# Designing a nanobody against a Chloroflexota transcriptional repressor

The target is a transcriptional repressor from Chloroflexota, possibly a single domain of it.

Target sequence: MSCGSQLTERLRRSGFRVTPQRNVILETIAHMGDHLAAQEVFDRARRRLPGLNLATVYRTLDSLHRAGLLDLLTSDGQPVRYSLHDVADAHSHLVCRSCGRVLEVAAAAFDRLARSLKREHGFAADTAHLTLHGLCQECRVREPAPYAN

Starting nanobody, numbered sequentially along the chain: DVQLVESGGGLVQAGGSLRVSCAASGRTFSLYGMGWFRQAPGKEREFVAAIHRSGSHTYYADSVKGRFTISRDSAKNTVYLQMNSLKPEDTAVYYCAAGFAGVPLNSDFGDYVAYWGQGTQVTVSS

Here is the predicted structure of the unmutated complex.
């Protein structure tokens, strides 16, 4: 059972035509197991699809995201990155606003926060899809005081 | 799907000001960079201005720098183009555009537009 055949079936159930472009793009993201910018998807996918252009990649990624097959990770000043949605191991992201490095953190790391928010505010926080912006260790050394409040 | 509706076009004298607006419908407005393009009679559509999905960065065509200001209001799902010191050569149909998520803000923005509005006419008389 390949990720490609499972993803192809999800495309079909979503009412999408199954195309070589959509399959290759989904397989590219699935095989890398990482968060990819549109340019990174394009560079890898064009090896299998020589006629592919970057505008088509953007259009395809948008349609896959709107169909619920991809998640977006956004940060000011950094490229938007894509990953497969609905992976069995849900996790949150720490994003460096300076260099764009992404660290994945298990949702359990936020369990205490989630309980506190529910207790104190009645809010059921979704910490499995949380994105926190800050500075990684290398960039924090370069900008030691940007979040001193 | 996202729908874009422009408004605020009209006739204005040279040297005057006008603000055009673009109301976006759909729950994904916050994911798109937004821009304005214009097309004068007999000419190709040209880039005017773009703004980042967060509102943090803007980019302008050289011909409008210092005279035009793009802004966005996420609470109203609306993008604005404030046009000051208007010249007859600014006469055109102005189009709102939404770019795919992650599109760079530069002169190539038009290659990555996901949605176009229907346009609003701006006419600058001498």
């Amino acid at each position: 059972m390949s990720c490609g055949s499972q993803l192809t079936e999800r495309l079909r159930r979503s009412g999408f035509r199954v195309t070589p472009q959509r399959n290759v793009i989904l397989e590219t993201i699935a095989h890398m197991g990482d968060h990819l910018a549109a340019q990174e998807v394009f560079d890898r996918a064009r090896r299998r699809l020589p006629g592919l252009n970057l505008a088509t990649v953007y259009r395809t990624l948008d349609s896959l995201h709107r169909a619920g097959l991809l998640d977006l990770l956004t940060s000011d000043g950094q490229p938007v990155r894509y990953s497969l949605h609905d992976v069995a191991d849900a996790h949150s992201h720490l994003v460096c606003r300076s260099c764009g490095r992404v660290l994945e953190v298990a949702a359990a790391a936020f369990d205490r926060l989630a309980r506190s928010l529910k207790r104190e505010h009645g809010f059921a926080a979704d910490t499995a899809h949380l994105t926190l912006h800050g500075l990684c260790q290398e960039c924090r050394v370069r900008e030691p005081a940007p979040y001193a409040n | 799907d996202v729908q874009l509706v422009e408004s605020g076009g009209g006739l204005v004298q040279a040297g005057g000001s006008l603000r055009v607006s673009c109301a976006a419908s759909g729950r994904t407005f916050s994911l798109y960079g937004m821009g304005w393009f214009r097309q004068a009679p007999g000419k190709e559509r040209e880039f005017v201005a773009a703004i980042h999905r967060s509102g943090s960065h803007t980019y302008y065509a050289d011909s409008v720098k210092g005279r035009f200001t793009i802004s966005r209001d996420s609470a109203k799902n609306t993008v604005y183009l404030q046009m000051n010191s208007l010249k007859p050569e600014d006469t055109a149909v102005y189009y709102c555009a939404a770019g795919f998520a992650g599109v760079p803000l530069n002169s190539d923005f038009g290659d990555y537009v996901a949605y176009w509005g229907q346009g609003t006419q701006v006419t600058v008389s001498s």

All structures and binding effects described here are computed predictions, and none is an experimental measurement.

## Round 1: L31M and G102E

What happens when the nanobody takes L31M in CDR1 and G102E in CDR3?

Prediction: Affinity falls, so the starting design remains the reference, the best design so far. Neither version settles into a reliable binding position, which leaves no contacts to explain the difference.

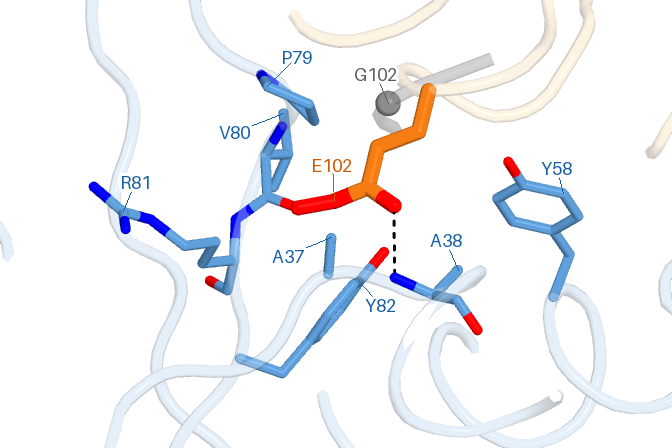
G102E near target Y58, V80 and Y82, with the old side chain in gray, the new one in orange and target residues in blue. Throughout, dashed lines are the polar contacts of just the one model drawn; the discussion ignores those that don't recur across predictions.

## Round 2: H52S and V103S

How does the design respond to H52S in CDR2 and V103S in CDR3?

Prediction: Affinity rises, and this variant becomes the reference. The nanobody now adopts a defined position, with its S103 against Y58 on a target helix and its S52 making no lasting contact. Smaller side chains may let the loops settle, but neither replacement can be credited separately.

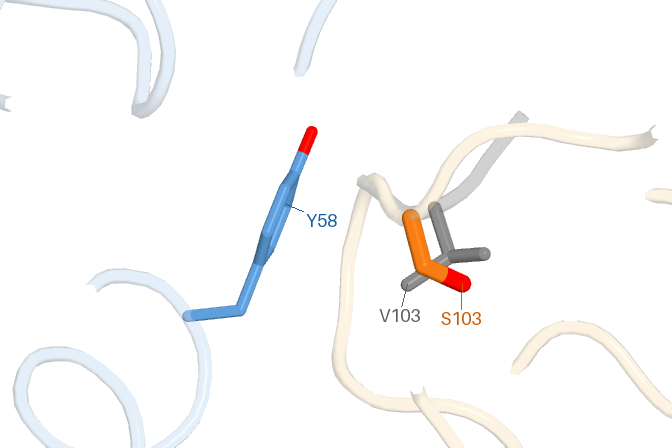
V103S beside target Y58.

## Round 3: R53Y, F100W and G102E

What follows from R53Y in CDR2 with F100W and G102E in CDR3?

Prediction: Affinity falls sharply, and the reference stands. Before the change, binder R53 rests on target T74, F100 lies across the target's helical Y58, R59 and D62, and the G102 backbone hydrogen-bonds to Y58. The variant has no dependable placement. Tryptophan may be too bulky here, or glutamate may disturb a backbone shape that glycine allows.

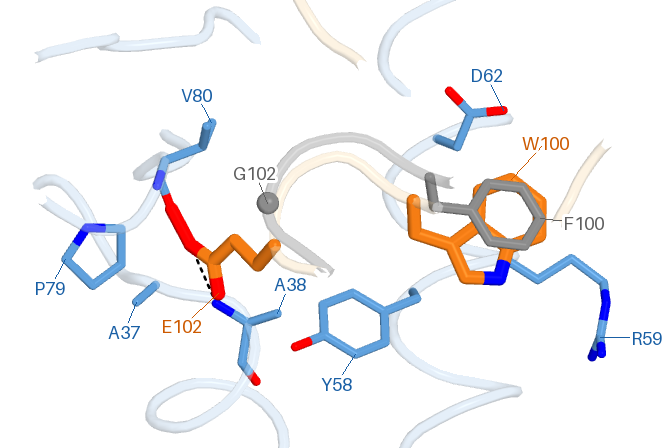
G102E and F100W near target Y58, R59 and D62.

## Round 4: S54R, Y112I and Y115N

What do S54R in CDR2 and Y112I and Y115N in CDR3 do together?

Prediction: A large fall in affinity rules them out, and the binding position becomes uncertain. In the reference, binder S54 only grazes target D76 and Y115 only grazes R66, while Y112 sits against target L54, A55 and Y58. Losing that ring from a largely hydrophobic patch is a plausible cause, though it is not tested alone.

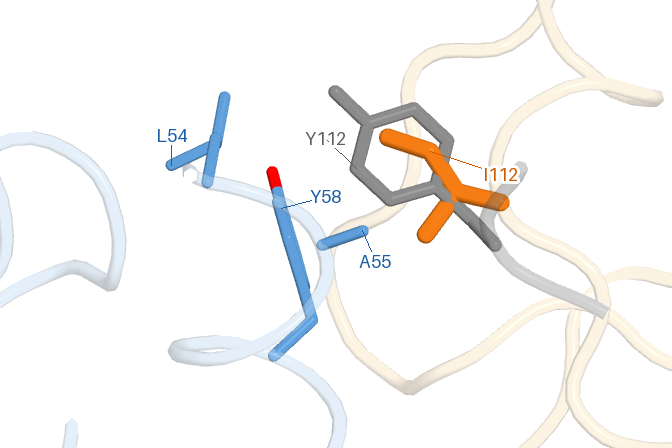
Y112I beside target L54, A55 and Y58.

## Round 5: L31F and F100T

How does the nanobody fare with L31F in CDR1 and F100T in CDR3?

Prediction: Affinity falls steeply, and both replacements are dropped. Binder L31 has only brushed target L72, whereas F100 has covered Y58, R59 and D62. The variant cannot be placed reliably, perhaps because a small, polar threonine cannot cover the same surface. The larger residue at 31 may also contribute.

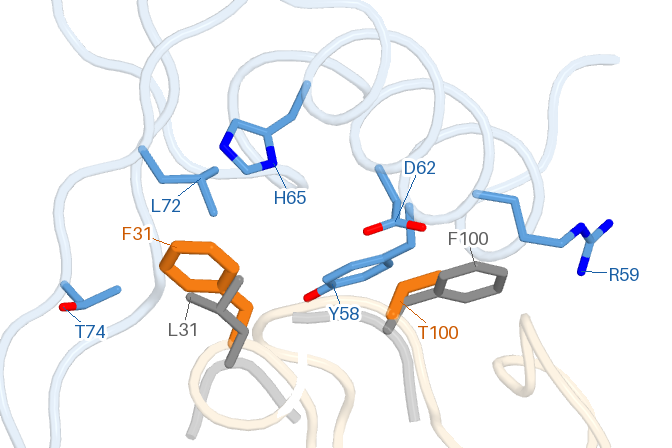
F100T and L31F with target Y58, R59, D62 and L72.

## Round 6: H57S

What is the effect of H57S alone, in CDR2?

Prediction: Affinity rises, making this the reference. The histidine just reaches target G77, and the serine has no persistent contact. Elsewhere, binder R27 gains a hydrogen bond to target H65, and R53 comes to rest on V80. The benefit therefore seems indirect, with the smaller side chain perhaps allowing a better seating.

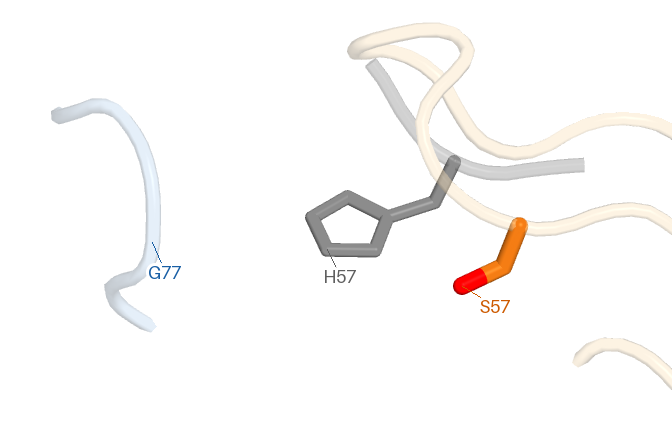
H57S near target G77.

## Round 7: R27Y, R53T and G102W

Where do R27Y in CDR1, R53T in CDR2 and G102W in CDR3 take the design?

Prediction: Affinity falls a long way, leaving the reference in place. There, binder R27 forms a salt bridge with target D62, hydrogen-bonds to H65 and lies against the similarly charged R66. Binder R53 contacts target V80, and G102 keeps its backbone bond to Y58. No clear binding position survives the replacements. Tyrosine cannot form the salt bridge, threonine has less reach, and tryptophan may crowd the loop, so any could be responsible.

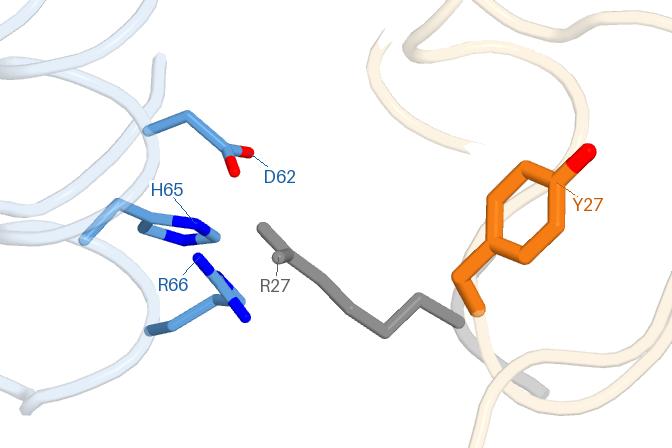
R27Y near target D62, H65 and R66, with the variant laid onto the earlier design's pose.

## Round 8: S54N, A101P and D111K

What comes of S54N in CDR2 with A101P and D111K in CDR3?

Prediction: Affinity rises, and all three are carried forward. Binder N54 lightly touches target D76, where serine had no stable contact. Position 101 moves from target V80 to L72, both hydrophobic strand or loop residues, and proline may stiffen CDR3. Binder K111 still skims target A55 but loses the aspartate's faint contact with R59. The individual contributions remain unresolved.

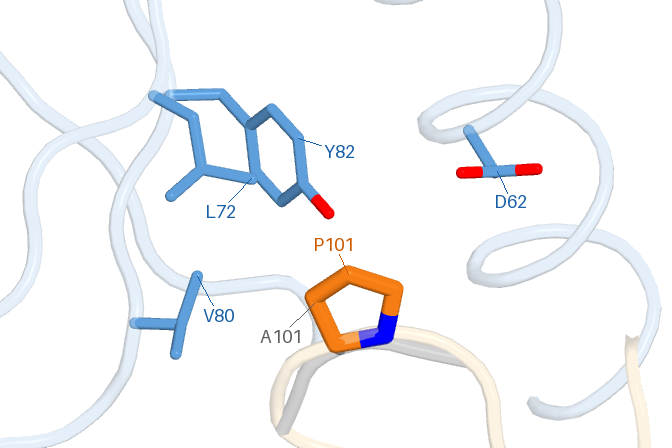
A101P among target D62, L72, V80 and Y82.

## Round 9: G99A and S103V

How do G99A and S103V, both in CDR3, compare with the reference?

Prediction: With this pair affinity rises, giving a new reference. Binder position 99 has no regular target contact either way. V103 lies against target Y58 as serine did, while binder P104 loses its contact with that ring. Valine offers a more hydrophobic surface, and alanine may restrain the loop. Since this restores the starting valine, the gain in round 2 need not have come from serine at 103.

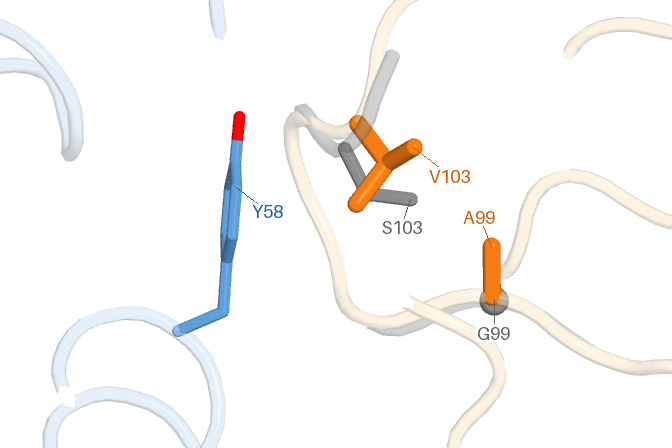
S103V and G99A with target Y58.

## Round 10: L31I, Y32F and F100L

What happens with L31I and Y32F in CDR1 plus F100L in CDR3?

Prediction: Affinity falls heavily, and the reference is kept. Binder I31 still meets target L72, and L100 reaches the same Y58, R59 and D62 as phenylalanine. However, F32 loses tyrosine's slight contact with target D62, and binder Y112 no longer rests on target L54. Touching the same residues may not mean fitting them equally well.

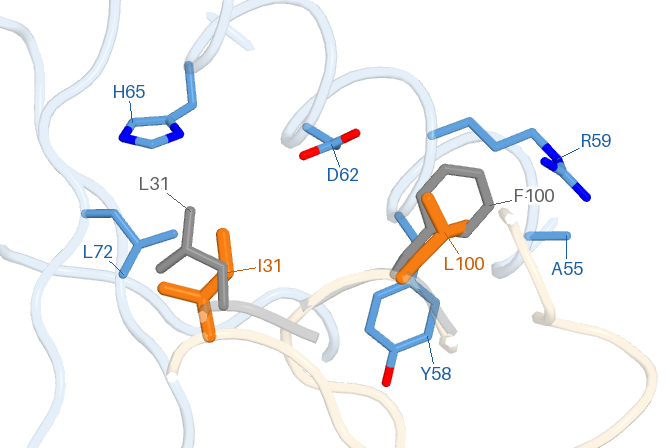
F100L and L31I with target Y58, R59, D62 and L72.

## Round 11: D108N

What does D108N in CDR3 do by itself?

Prediction: Affinity is essentially unchanged, so the reference keeps D108. Neither side chain holds a contact with the target, which suggests that this charge matters little to the interface.

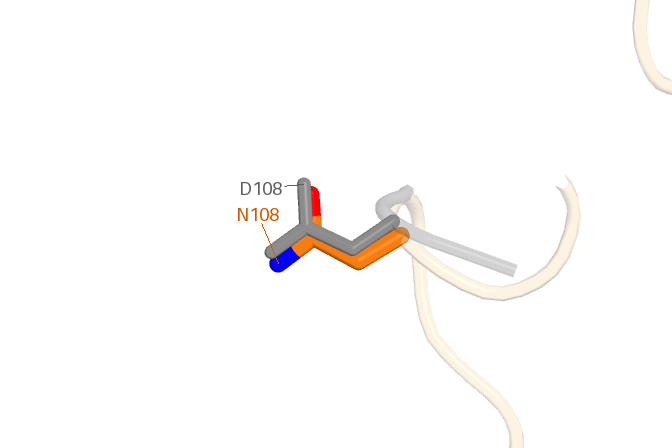
D108N, with no target residue close enough to be drawn.

## Round 12: F29L and Y112F

What results from F29L in CDR1 and Y112F in CDR3?

Prediction: Affinity rises, and the pair joins the reference. Binder position 29 makes no sustained contact before or after. F112 keeps tyrosine's contacts with target L54, A55 and Y58, so the hydroxyl appears dispensable on this patch. Binder Y32 now presses against target D62 and hydrogen-bonds to it, an adjustment that either replacement could have caused.

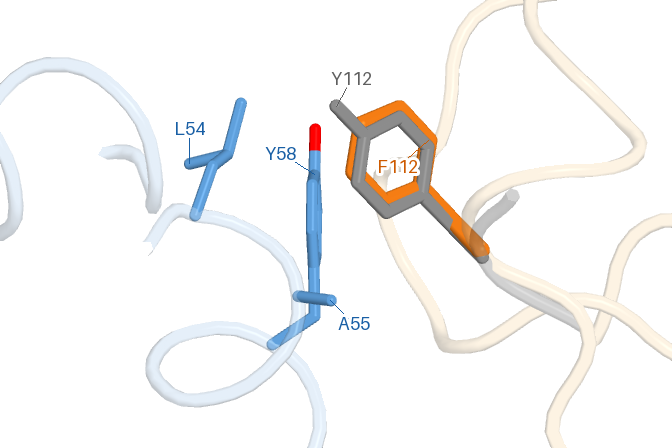
Y112F against target L54, A55 and Y58.

## Round 13: R27K and L31A

How does the design take R27K and L31A, both in CDR1?

Prediction: Affinity falls markedly, and neither is retained. In the reference, binder R27 now simply lies near the positive target R66, and L31 rests on L72. Neither K27 nor A31 maintains a contact, and Y32 loses its hold on target D62. Alanine is probably too short to reach L72, and relieving the like-charge encounter does not appear to compensate.

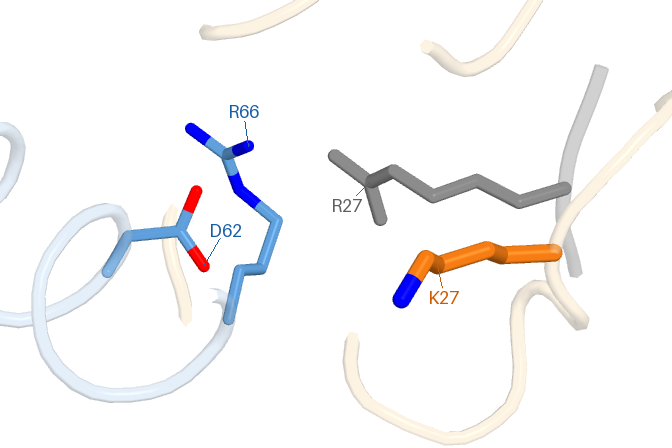
R27K near target D62 and R66.

## Round 14: F100L

What does F100L in CDR3 do as a single replacement?

Prediction: The fall in affinity is large, so F100 stays. With leucine replacing the ring that spans target Y58, R59 and D62, the nanobody has no well-defined position. This isolates the importance of F100 and suggests that hydrophobicity is not enough without a broad, flat shape. It may also account for much of the loss in round 10.

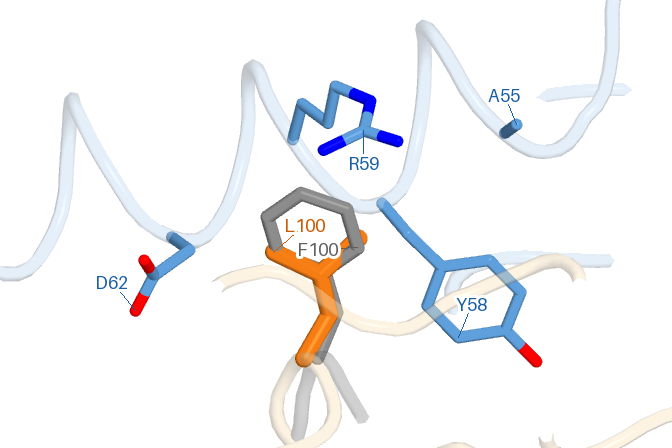
F100L beside target A55, Y58, R59 and D62.

## Round 15: N54D and F100I

What is the effect of N54D in CDR2 with F100I in CDR3?

Prediction: Affinity falls substantially, and the reference holds. Binder N54 has been hydrogen-bonding to target D76. D54 instead puts a negative charge against that aspartate, although it bonds to the G77 backbone. I100 still touches target Y58, R59 and D62, but binder Y32 loses D62 and R27 leaves R66. New hydrogen bonds, from binder R53 to the target S75 backbone and from the P101 backbone to target Y82, do not make up the loss. Charge repulsion and the missing ring are both plausible causes.

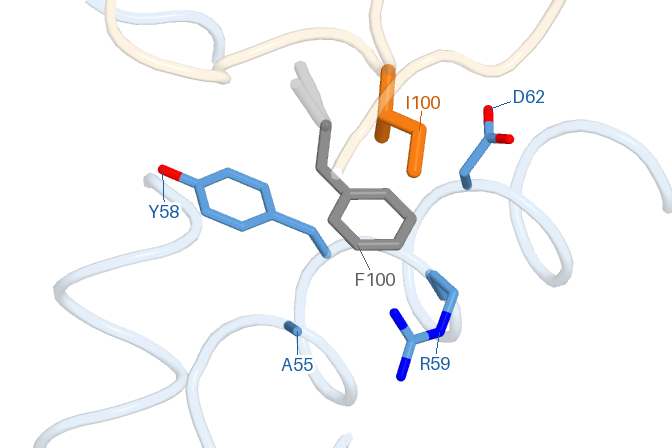
F100I beside target A55, Y58, R59 and D62.

## What the predictions favor

The best design comes from round 12, with far higher predicted affinity than the start and a confidently modelled interface. It carries F29L, H52S, S54N, H57S, G99A, A101P, D111K and Y112F.

Final sequence: DVQLVESGGGLVQAGGSLRVSCAASGRTLSLYGMGWFRQAPGKEREFVAAISRNGSSTYYADSVKGRFTISRDSAKNTVYLQMNSLKPEDTAVYYCAAAFPGVPLNSDFGKFVAYWGQGTQVTVSS

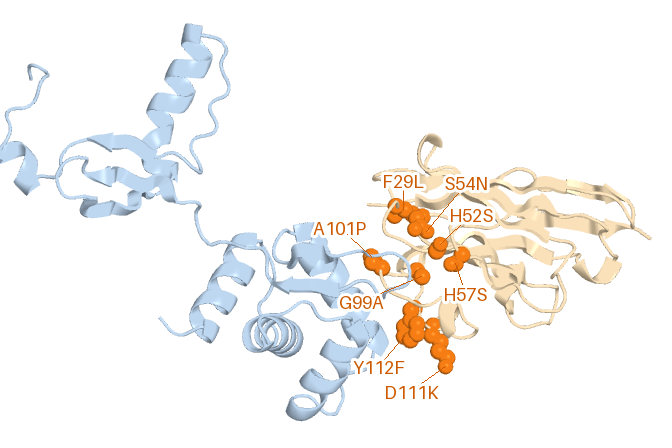
The final complex, with the target pale blue, the nanobody pale orange and side chains that differ from the start as orange spheres.

The predictions favor a CDR3 that covers the target helix around Y58. Phenylalanine at binder position 100, spanning target Y58, R59 and D62, is the best-supported requirement. Around it, P101 rests on D62, G102 offers its backbone to Y58, V103 lies against the same ring, and aromatic F112 covers L54, A55 and Y58.

In CDR1, the model favors leucine at 31 for target L72 and tyrosine at 32, whose hydroxyl can bond to D62. In CDR2, it favors R53 against target T74, a neutral hydrogen-bonding asparagine at 54 for D76, and a small serine at 57. Binder R27 remains despite its closeness to target R66, though it is never replaced alone.

The clearest thing to avoid is leucine at 100, and variants with tryptophan, threonine or isoleucine there also have much lower predicted affinity. Large side chains at 102, alanine at 31, isoleucine at 112 and a negative charge facing target D76 look unfavorable too, but that evidence comes only from combined replacements.